Mutations at the interface of a nanobody with a glyoxalase-family protein

The starting design is a nanobody (VHH) that sits with all three of its CDR loops against the target, a glyoxalase/fosfomycin resistance/dioxygenase domain-containing protein from Actinomycetes. All structures and binding outcomes described here come from computation, and none has been measured. Residues are numbered sequentially along each chain, without an antibody numbering scheme.

Target sequence: MDASLDLVVLYTEQVEACREFYAHLGLPLVAEKHGDGPLHHAAVLANGTVVEIYPGTAGRTTDRLRLAFTVAAAADLPAGTHRLEDPDGRVVIVTAR

Starting design: QVQLVETGGGLVQPGGSLRLSCTASGFPFFFSPLRWVRQAPGKGLEWLSGIRAVGGSTTYADSVKGRFTISRDNAKNTLYLQMNSLQPDDTAVYFCAADNSNDIDADSFSDGFAYWGQGTQVTVSS

Modelled complex:
């Protein structure tokens, strides 16, 4: 049985800035709420992996994490490989095609 | 063609305020961390403030914390520096800068500034 990645949660004090960043890359983020938990955002990627942007507090955030995505090229993100930094300072490697 | 253009410099009395603007084009501004630096006469470059992509976390050098405020307007591709309580020691040429590292193997944000503006002169005269 091969492993697969099903879920990544980014805990952040900057939910809206992170939502805008990843949505602008092309992640299909939608608002969700599970039970009594806080409102957060989730995107299901093409391969089925779920990425969540979830509210965190000081000292209780994901902090340093390096991610890589393949996304569609756009005028402000032309075809090629880009090294970006998200609103929390995480390195995000993007292959735009 | 990448372009960064600073405006808003000038002569101001001690205790006064100025707002600097940096209009950018030719690179992915929305996704780019941005910084303000200055160079006083006969001195090296001094980092002042940074702002992460979109409008994320901001950071400040101790020398300007509480007096200067960095902000960005991504719809206008413009970076701002609001400078309050200006003193003669703030006299310098002020530059905006954007990082554009293509080293995908790097684990952390590169300090290699790829793009710089021409600078705007701020003079605080007593």
């Amino acid at each position: 049985m091969d492993a697969s990645l099903d879920l990544v949660v980014l805990y952040t004090e900057q939910v809206e800035a992170c939502r805008e960043f990843y949505a602008h890359l092309g992640l299909p983020l939608v608002a969700e709420k599970h039970g009594d938990g806080p409102l957060h955002h989730a995107a299901v990627l093409a391969n089925g992996t779920v990425v969540e942007i979830y509210p965190g507090t000081a000292g209780r955030t994901t902090d340093r994490l390096r991610l890589a995505f393949t996304v569609a090229a756009a005028a402000d993100l032309p075809a090629g490989t880009h090294r970006l930094e998200d609103p929390d300072g995480r390195v995000v490697i993007v292959t735009a095609r | 063609q990448v372009q960064l253009v600073e405006t808003g410099g000038g002569l101001v009395q001690p205790g006064g305020s100025l707002r600097l603007s940096c209009t950018a084009s030719g690179f992915p501004f929305f996704f780019s961390p941005l910084r303000w630096v200055r160079q006083a006469p006969g001195k090296g470059l001094e980092w002042l403030s940074g702002i992460r992509a979109v409008g994320g976390s901001t950071t400040y050098a101790d020398s300007v914390k509480g007096r200067f405020t960095i902000s960005r307007d991504n719809a206008k591709n413009t970076l701002y520096l609001q400078m309050n309580s200006l003193q003669p020691d703030d006299t310098a040429v002020y530059f905006c800068a954007a990082d554009n590292s293509n080293d995908i193997d790097a684990d952390s944000f590169s300090d290699g500034f790829a793009y710089w503006g021409q600078g705007t002169q701020v003079t605080v005269s007593s």

In the binder's CDR1, Phe30 lies against the target's helical residues Glu20 and His24, while Phe31 nestles among target Phe21, His24, Leu25, Leu77 and Leu84. In CDR2, Ala53 and Val54 meet target Phe21, and Arg52 and Ser57 engage the target loop from Pro87 to Gly89. CDR3 makes backbone hydrogen bonds to target Arg66 and Arg83, and its Asp107 forms a salt bridge with target Arg64. Each candidate is built on and compared with the incumbent, the best design so far.

G56T/S108D leaves computed binding about level, and the starting design stays. Binder Gly56 only grazes the target, whereas Thr56 hydrogen-bonds to target Gln14 and rests on Ala17. Binder position 108 keeps its backbone bond to target Arg83. Losses between CDR2 and target Pro87 and Asp88 may offset the new contacts.

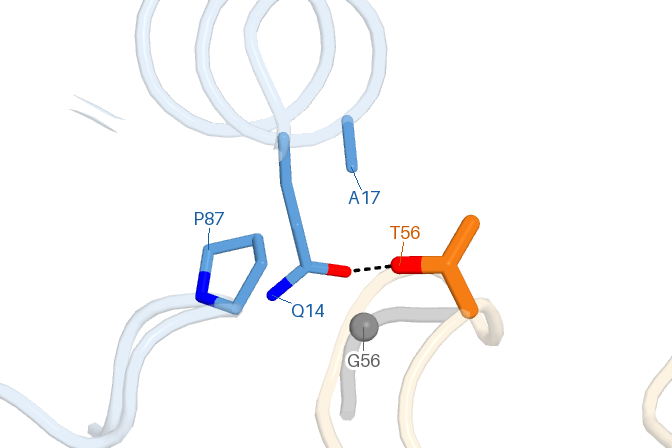
G56T beside target Gln14, Ala17 and Pro87, with the old side chain in gray, the new one in orange and target residues in blue. Here and below, any dashes link polar atoms that lie close in one sampled model; the text counts only contacts that most of the models share.

A53R/V54F/D107F/F109E brings a large predicted loss. No reliable pose emerges, so the new contacts are unknown. The mutations put bulk where small binder residues met target Phe21, remove the acid paired with target Arg64, and place an acid where binder Phe109 touched target Glu85. Crowding and charge mismatch are both plausible causes.

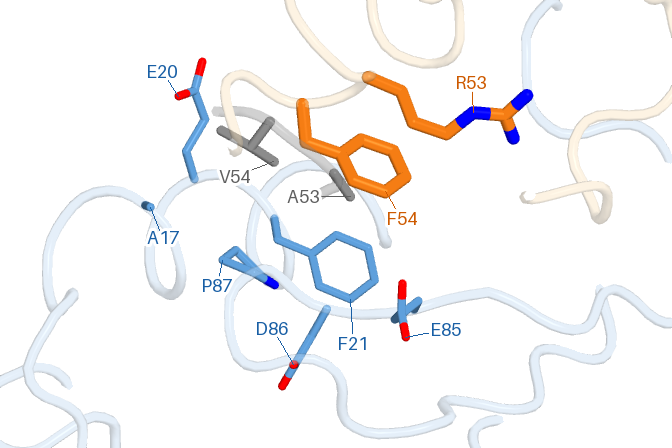
V54F and A53R, shown with target Ala17, Glu20, Phe21 and Glu85 to Pro87.

With F30E/R52S/S57A/D107R, computed binding goes down, and the binder again cannot be placed with confidence. In the earlier pose, binder Glu30 would face target Glu20 and binder Arg107 would face target Arg64, suggesting repulsion. Shortening binder Arg52 could also cost its packing along the target's Pro87 loop.

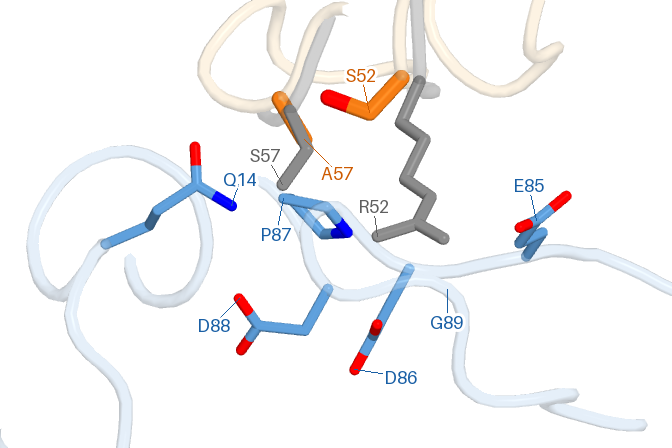
R52S and S57A laid onto the earlier design's pose, near target Gln14 and Glu85 to Gly89.

The A53S candidate is predicted to bind more tightly and becomes the incumbent. Serine keeps alanine's contact with target Phe21 and adds hydrogen bonds to the backbone of target Glu85 and Asp86, where a strand ends. A hydroxyl seems to satisfy these polar groups with little added bulk, outweighing the lost backbone bond between binder Ser57 and target Pro87.

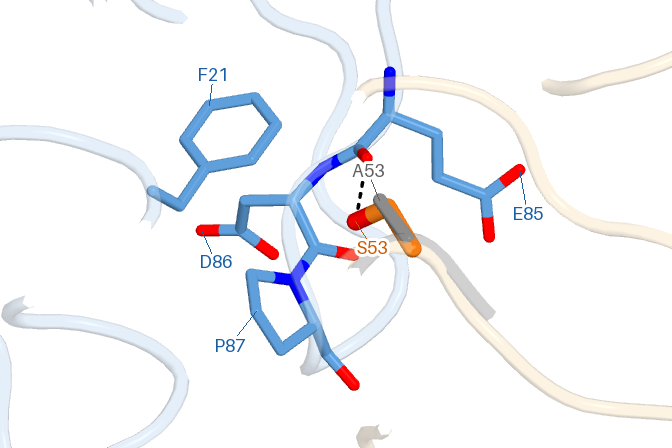
A53S among target Phe21, Glu85, Asp86 and Pro87.

S57K gives a predicted loss. In the incumbent, the backbone of Ser57 hydrogen-bonds to target Gln14, but lysine finds no lasting partner. The pose shifts, and binder Pro33 loses target Glu85 while binder Arg52 loses contacts with target Pro87 and Asp88. A new backbone bond from binder Asn102 to target Glu85 apparently does not compensate.

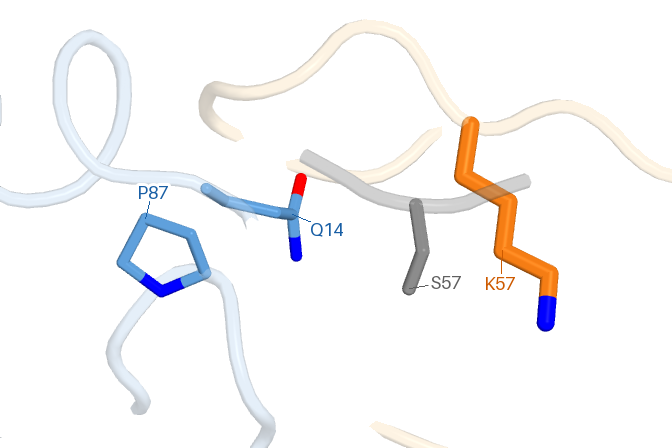
S57K with target Gln14 and Pro87.

G56T/S108D, now on the Ser53 background, makes no appreciable difference to computed binding and is not kept. Binder Thr56 again reaches target Gln14 and Ala17, and binder Asp108 retains serine's backbone bond to target Arg83. Changes elsewhere may cancel out: binder Pro28 gains target Leu84, for example, while binder Val54 loses target Glu20.

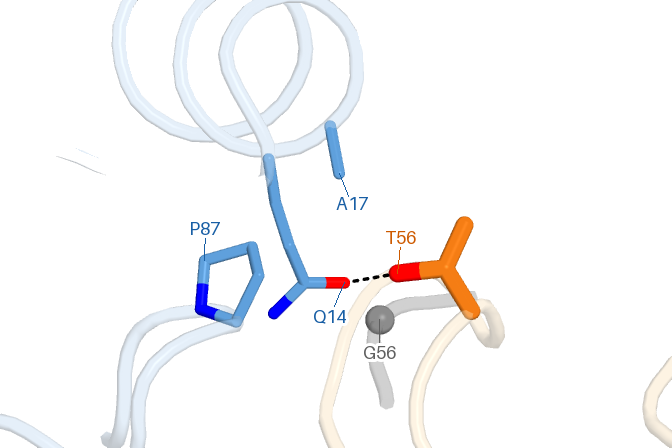
G56T near target Gln14, Ala17 and Pro87.

G56T/S101T is predicted to bind about as well as the incumbent, which stays. Binder Thr56 makes the same contacts as before, and binder position 101 goes from brushing target Arg83 to a hydrogen bond between their backbones. Binder Ser57 loses its backbone bond to target Gln14, so the additions may be partly an exchange.

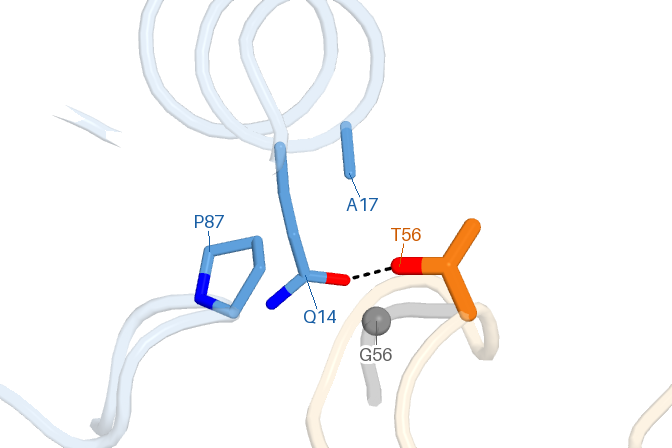
G56T and the surrounding target residues Gln14, Ala17 and Pro87.

For R52K/D103Y, computed binding goes down. Binder Arg52 lies along target Pro87 to Gly89 and bonds to the backbone of Asp88, whereas lysine pairs with target Glu85 instead. Binder Tyr103 trades aspartate's backbone bond to target Arg83 for packing against target Thr81 and Ile93, and binder Ser53 loses some contacts too. Positive charge alone may not replace arginine's flat, hydrogen-bonding guanidinium group, although either mutation could be responsible.

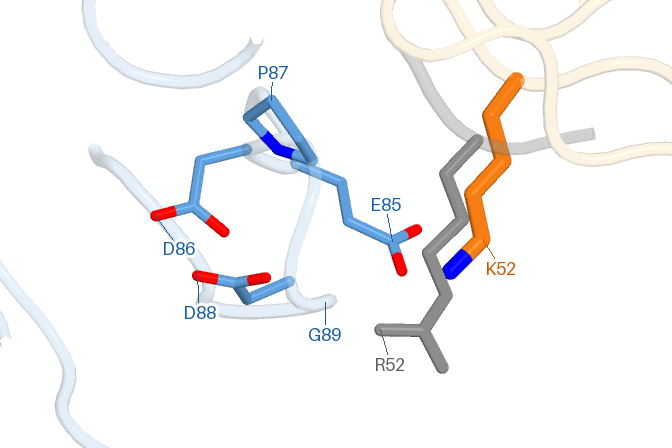
R52K alongside target residues Glu85 to Gly89.

S53F/G56L is predicted to bind far more weakly, and its pose is uncertain. Phenylalanine cannot make the hydroxyl bonds of binder Ser53 and probably overfills the space beside target Phe21. Leucine in place of binder Gly56 may add crowding near target Gln14 and Pro87.

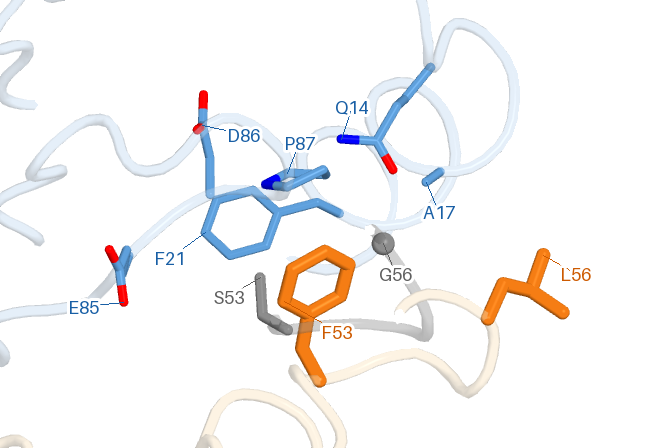
S53F and G56L with target Gln14, Ala17, Phe21 and Glu85 to Pro87.

G56T/S101T/D105Y/S108D yields a predicted gain, and all four mutations are carried forward. Where binder Ser108 offered a backbone bond, Asp108 now forms salt bridges with target Arg64, Arg66 and Arg83, a basic cluster suited to a carboxylate. Binder Thr56 meets target Gln14 and Ala17, binder Thr101 only skims target Arg83, and binder Tyr105 gives up aspartate's faint contact with target Arg66. In CDR1, Pro28 gains target His82 and Leu84, and Phe31 bonds backbone to backbone with target Glu85. Three of these mutations were neutral in pairs and D105Y is not tested alone, so the credit belongs to the combination.

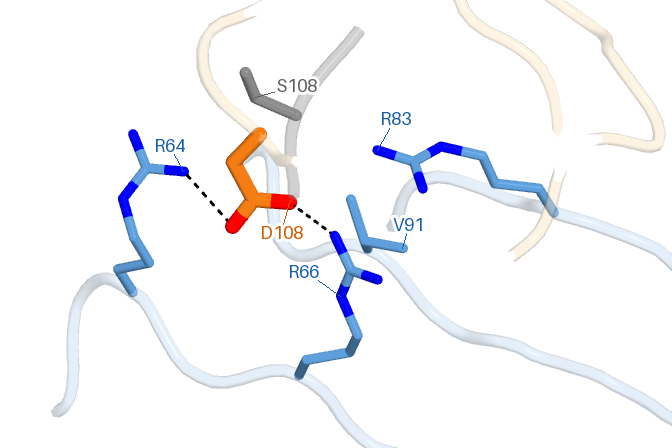
S108D with target Arg64, Arg66, Arg83 and Val91.

S32T lowers computed binding. Neither residue at binder position 32 holds a stable contact with the target, but neighbouring Phe31 loses its backbone bond to target Glu85. The branched threonine may alter the shape of CDR1 enough to disturb that pairing.

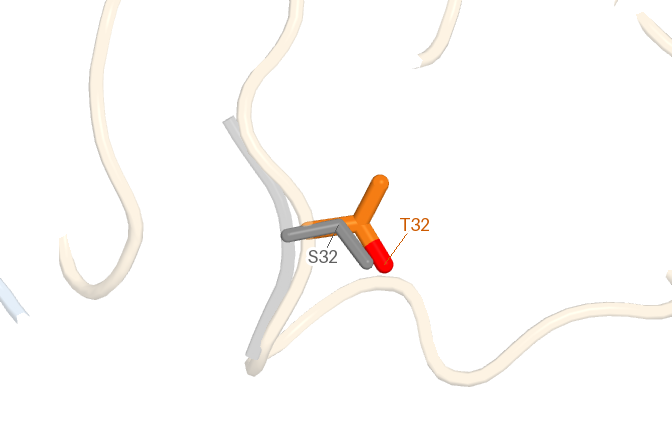
S32T, with no target residue near enough to be drawn.

The P28L candidate is predicted to bind more weakly. Binder Pro28 fits against target Leu77, His82 and Leu84, of which leucine keeps only His82. The backbone bond from binder Phe31 to target Glu85 also disappears, as do some CDR2 and CDR3 contacts. Proline's ring may both fit this patch and hold the loop in position.

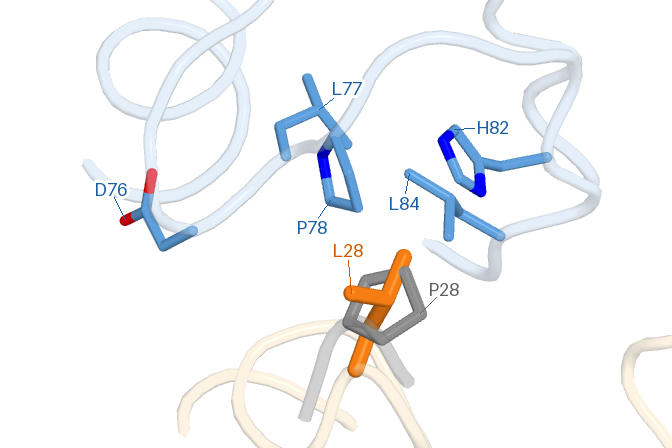
P28L near target Asp76, Leu77, Pro78, His82 and Leu84.

With R52I/S53R/A106G/D108L, computed binding drops steeply and no dependable pose is found. The candidate replaces the binder side chains that bond to the backbone of target Glu85, Asp86 and Asp88, and removes the acid facing the target's arginines. Glycine may also loosen CDR3, but these effects cannot be separated.

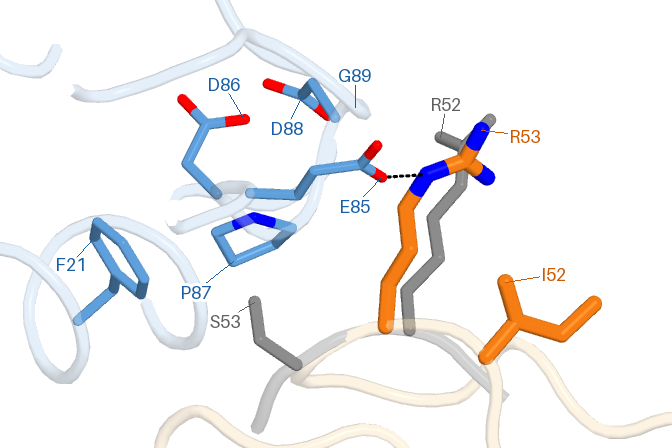
S53R and R52I with target Phe21 and Glu85 to Gly89.

P33A/D107E results in a predicted loss. Binder Pro33 rests against target Glu85, which alanine hardly reaches. Binder Glu107 keeps the backbone bond to target Arg83 and adds a salt bridge to target Arg64. Despite further gains elsewhere, binder Pro28 loses target His82 and binder Ser53 loses its bond to target Asp86, suggesting that added charge pairs do not make up for a poorer fit.

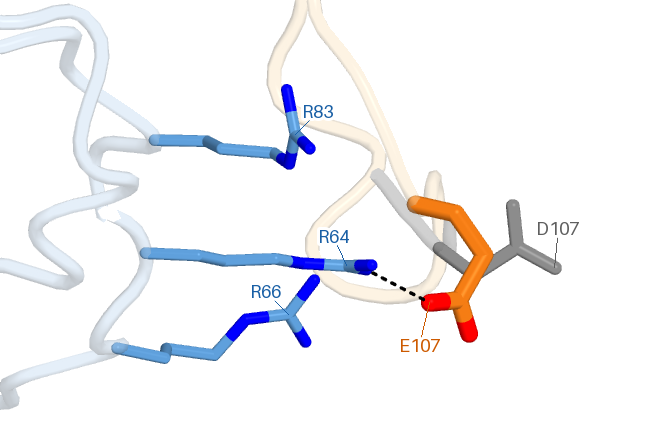
D107E beside target Arg64, Arg66 and Arg83.

D99P/N102T sends computed binding sharply up, and this candidate becomes the incumbent. Neither binder position has a persistent target contact before or after. Binder Thr101 gains a backbone-to-backbone bond with target Arg83, while binder Asp108 loses its salt bridge to that residue. These contacts do not explain so large a change. One possibility is that the mutations settle CDR3 into a shape that matches the target strand.

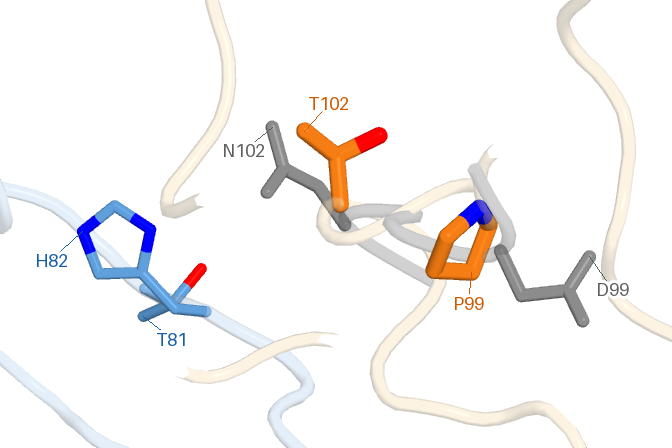
N102T and D99P, shown with target Thr81 and His82.

F30L/F109I produces a large predicted loss. Binder Phe30 spans target Glu20, Phe21 and His24, while leucine reaches only His24. Binder Phe109 lies against target Arg64, which isoleucine scarcely meets. Both replacements remain hydrophobic, so the broad face of an aromatic ring probably matters at one or both sites.

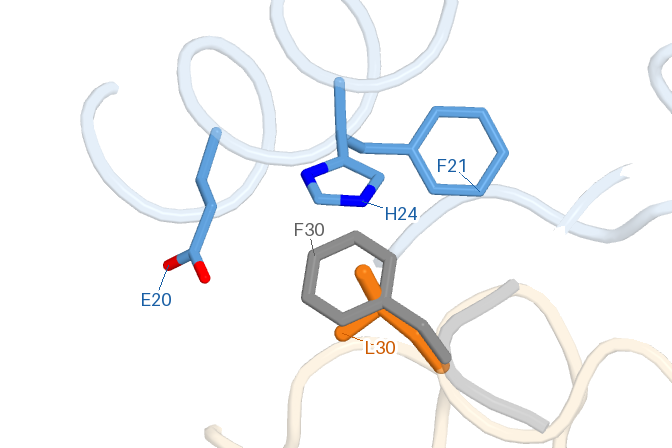
F30L against target Glu20, Phe21 and His24.

P28L/F30S/I104R/D108P is predicted to bind much more weakly, with no well-defined pose. P28L was already unfavorable alone, and F30S removes a ring from the target helix. Binder Ile104 had packed against target Thr81 to Arg83 and Ile93. An arginine there, with binder Asp108 no longer pairing with target Arg66, would probably suit this basic surface poorly.

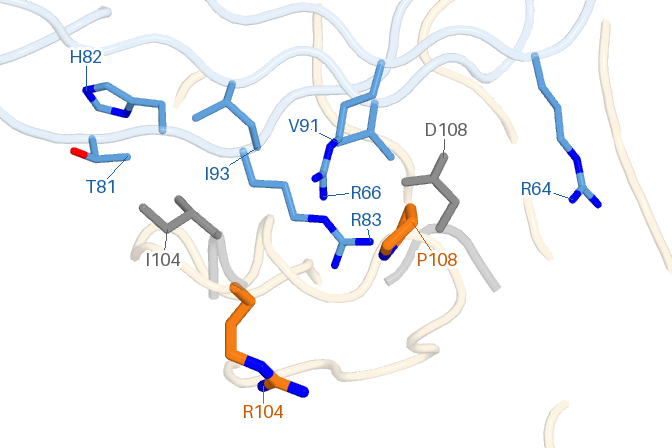
I104R and D108P with target Arg64, Arg66, Thr81 to Arg83, Val91 and Ile93.

Under S53A/D108S, computed binding goes down. Both binder positions keep their packing, 53 on target Phe21 and 108 on target Val91. What disappears is polar: the hydrogen bonds to the backbone of target Glu85 and Asp86, and the salt bridge to target Arg66. This agrees with the earlier predicted gain from A53S alone, though the share due to D108S is unknown.

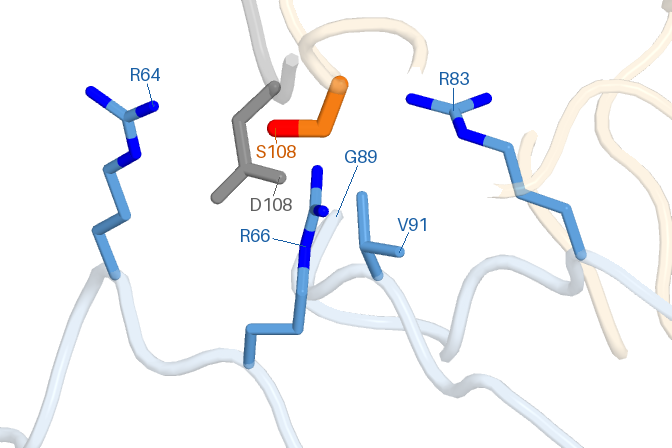
D108S near target Arg64, Arg66, Arg83, Gly89 and Val91.

V54L causes a large predicted loss. Leucine retains valine's contacts with target Ala17, Phe21 and Pro87 and adds Glu20, but binder Phe30 loses its contact with target Phe21. The longer side chain may crowd the spot where CDR1 and CDR2 meet on the helix.

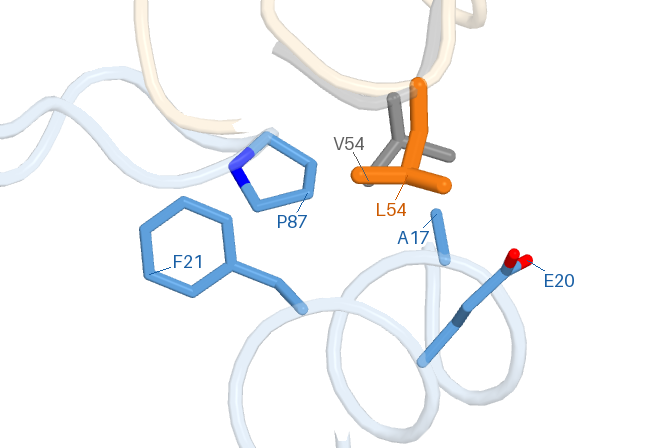
V54L among target Ala17, Glu20, Phe21 and Pro87.

The best design overall carries A53S/G56T/D99P/S101T/N102T/D105Y/S108D. It is predicted to bind far more tightly than the starting design, and its interface is modelled with confidence.

Final design: QVQLVETGGGLVQPGGSLRLSCTASGFPFFFSPLRWVRQAPGKGLEWLSGIRSVGTSTTYADSVKGRFTISRDNAKNTLYLQMNSLQPDDTAVYFCAAPNTTDIYADDFSDGFAYWGQGTQVTVSS

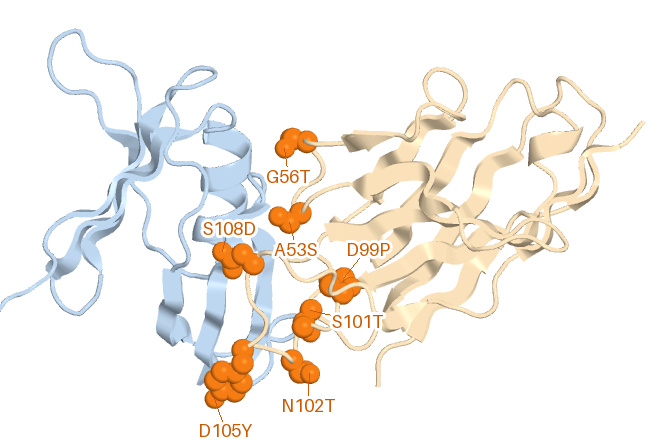
The whole final complex, with the target in pale blue, the binder in pale orange and side chains that differ from the start as orange spheres.

The predictions favor a binder that fits closely around target Phe21 and the adjoining hydrophobic patch, using aromatic rings at binder positions 30 and 31, proline at 28 and a compact valine at 54. Along target Glu85 to Gly89, they favor a small hydroxyl side chain at binder position 53 and, on less direct evidence, arginine at 52 and proline at 33. Serine is preferred to threonine at binder position 32 and to lysine at 57. Binder Thr56 suits target Gln14 and Ala17 but has no demonstrated benefit of its own.

Against the target's arginines, the favored CDR3 offers backbone hydrogen bonds, a hydrophobic Ile104, an acidic Asp108 and an aromatic Phe109, with Pro99 and Thr102 together possibly shaping the loop. All of these CDR3 preferences rest on combined mutations. The predictions argue against added bulk at binder positions 53 and 54, trimming the aromatic rings, placing positive charge opposite the target's arginines, and CDR1 changes that disturb the backbone bond to target Glu85.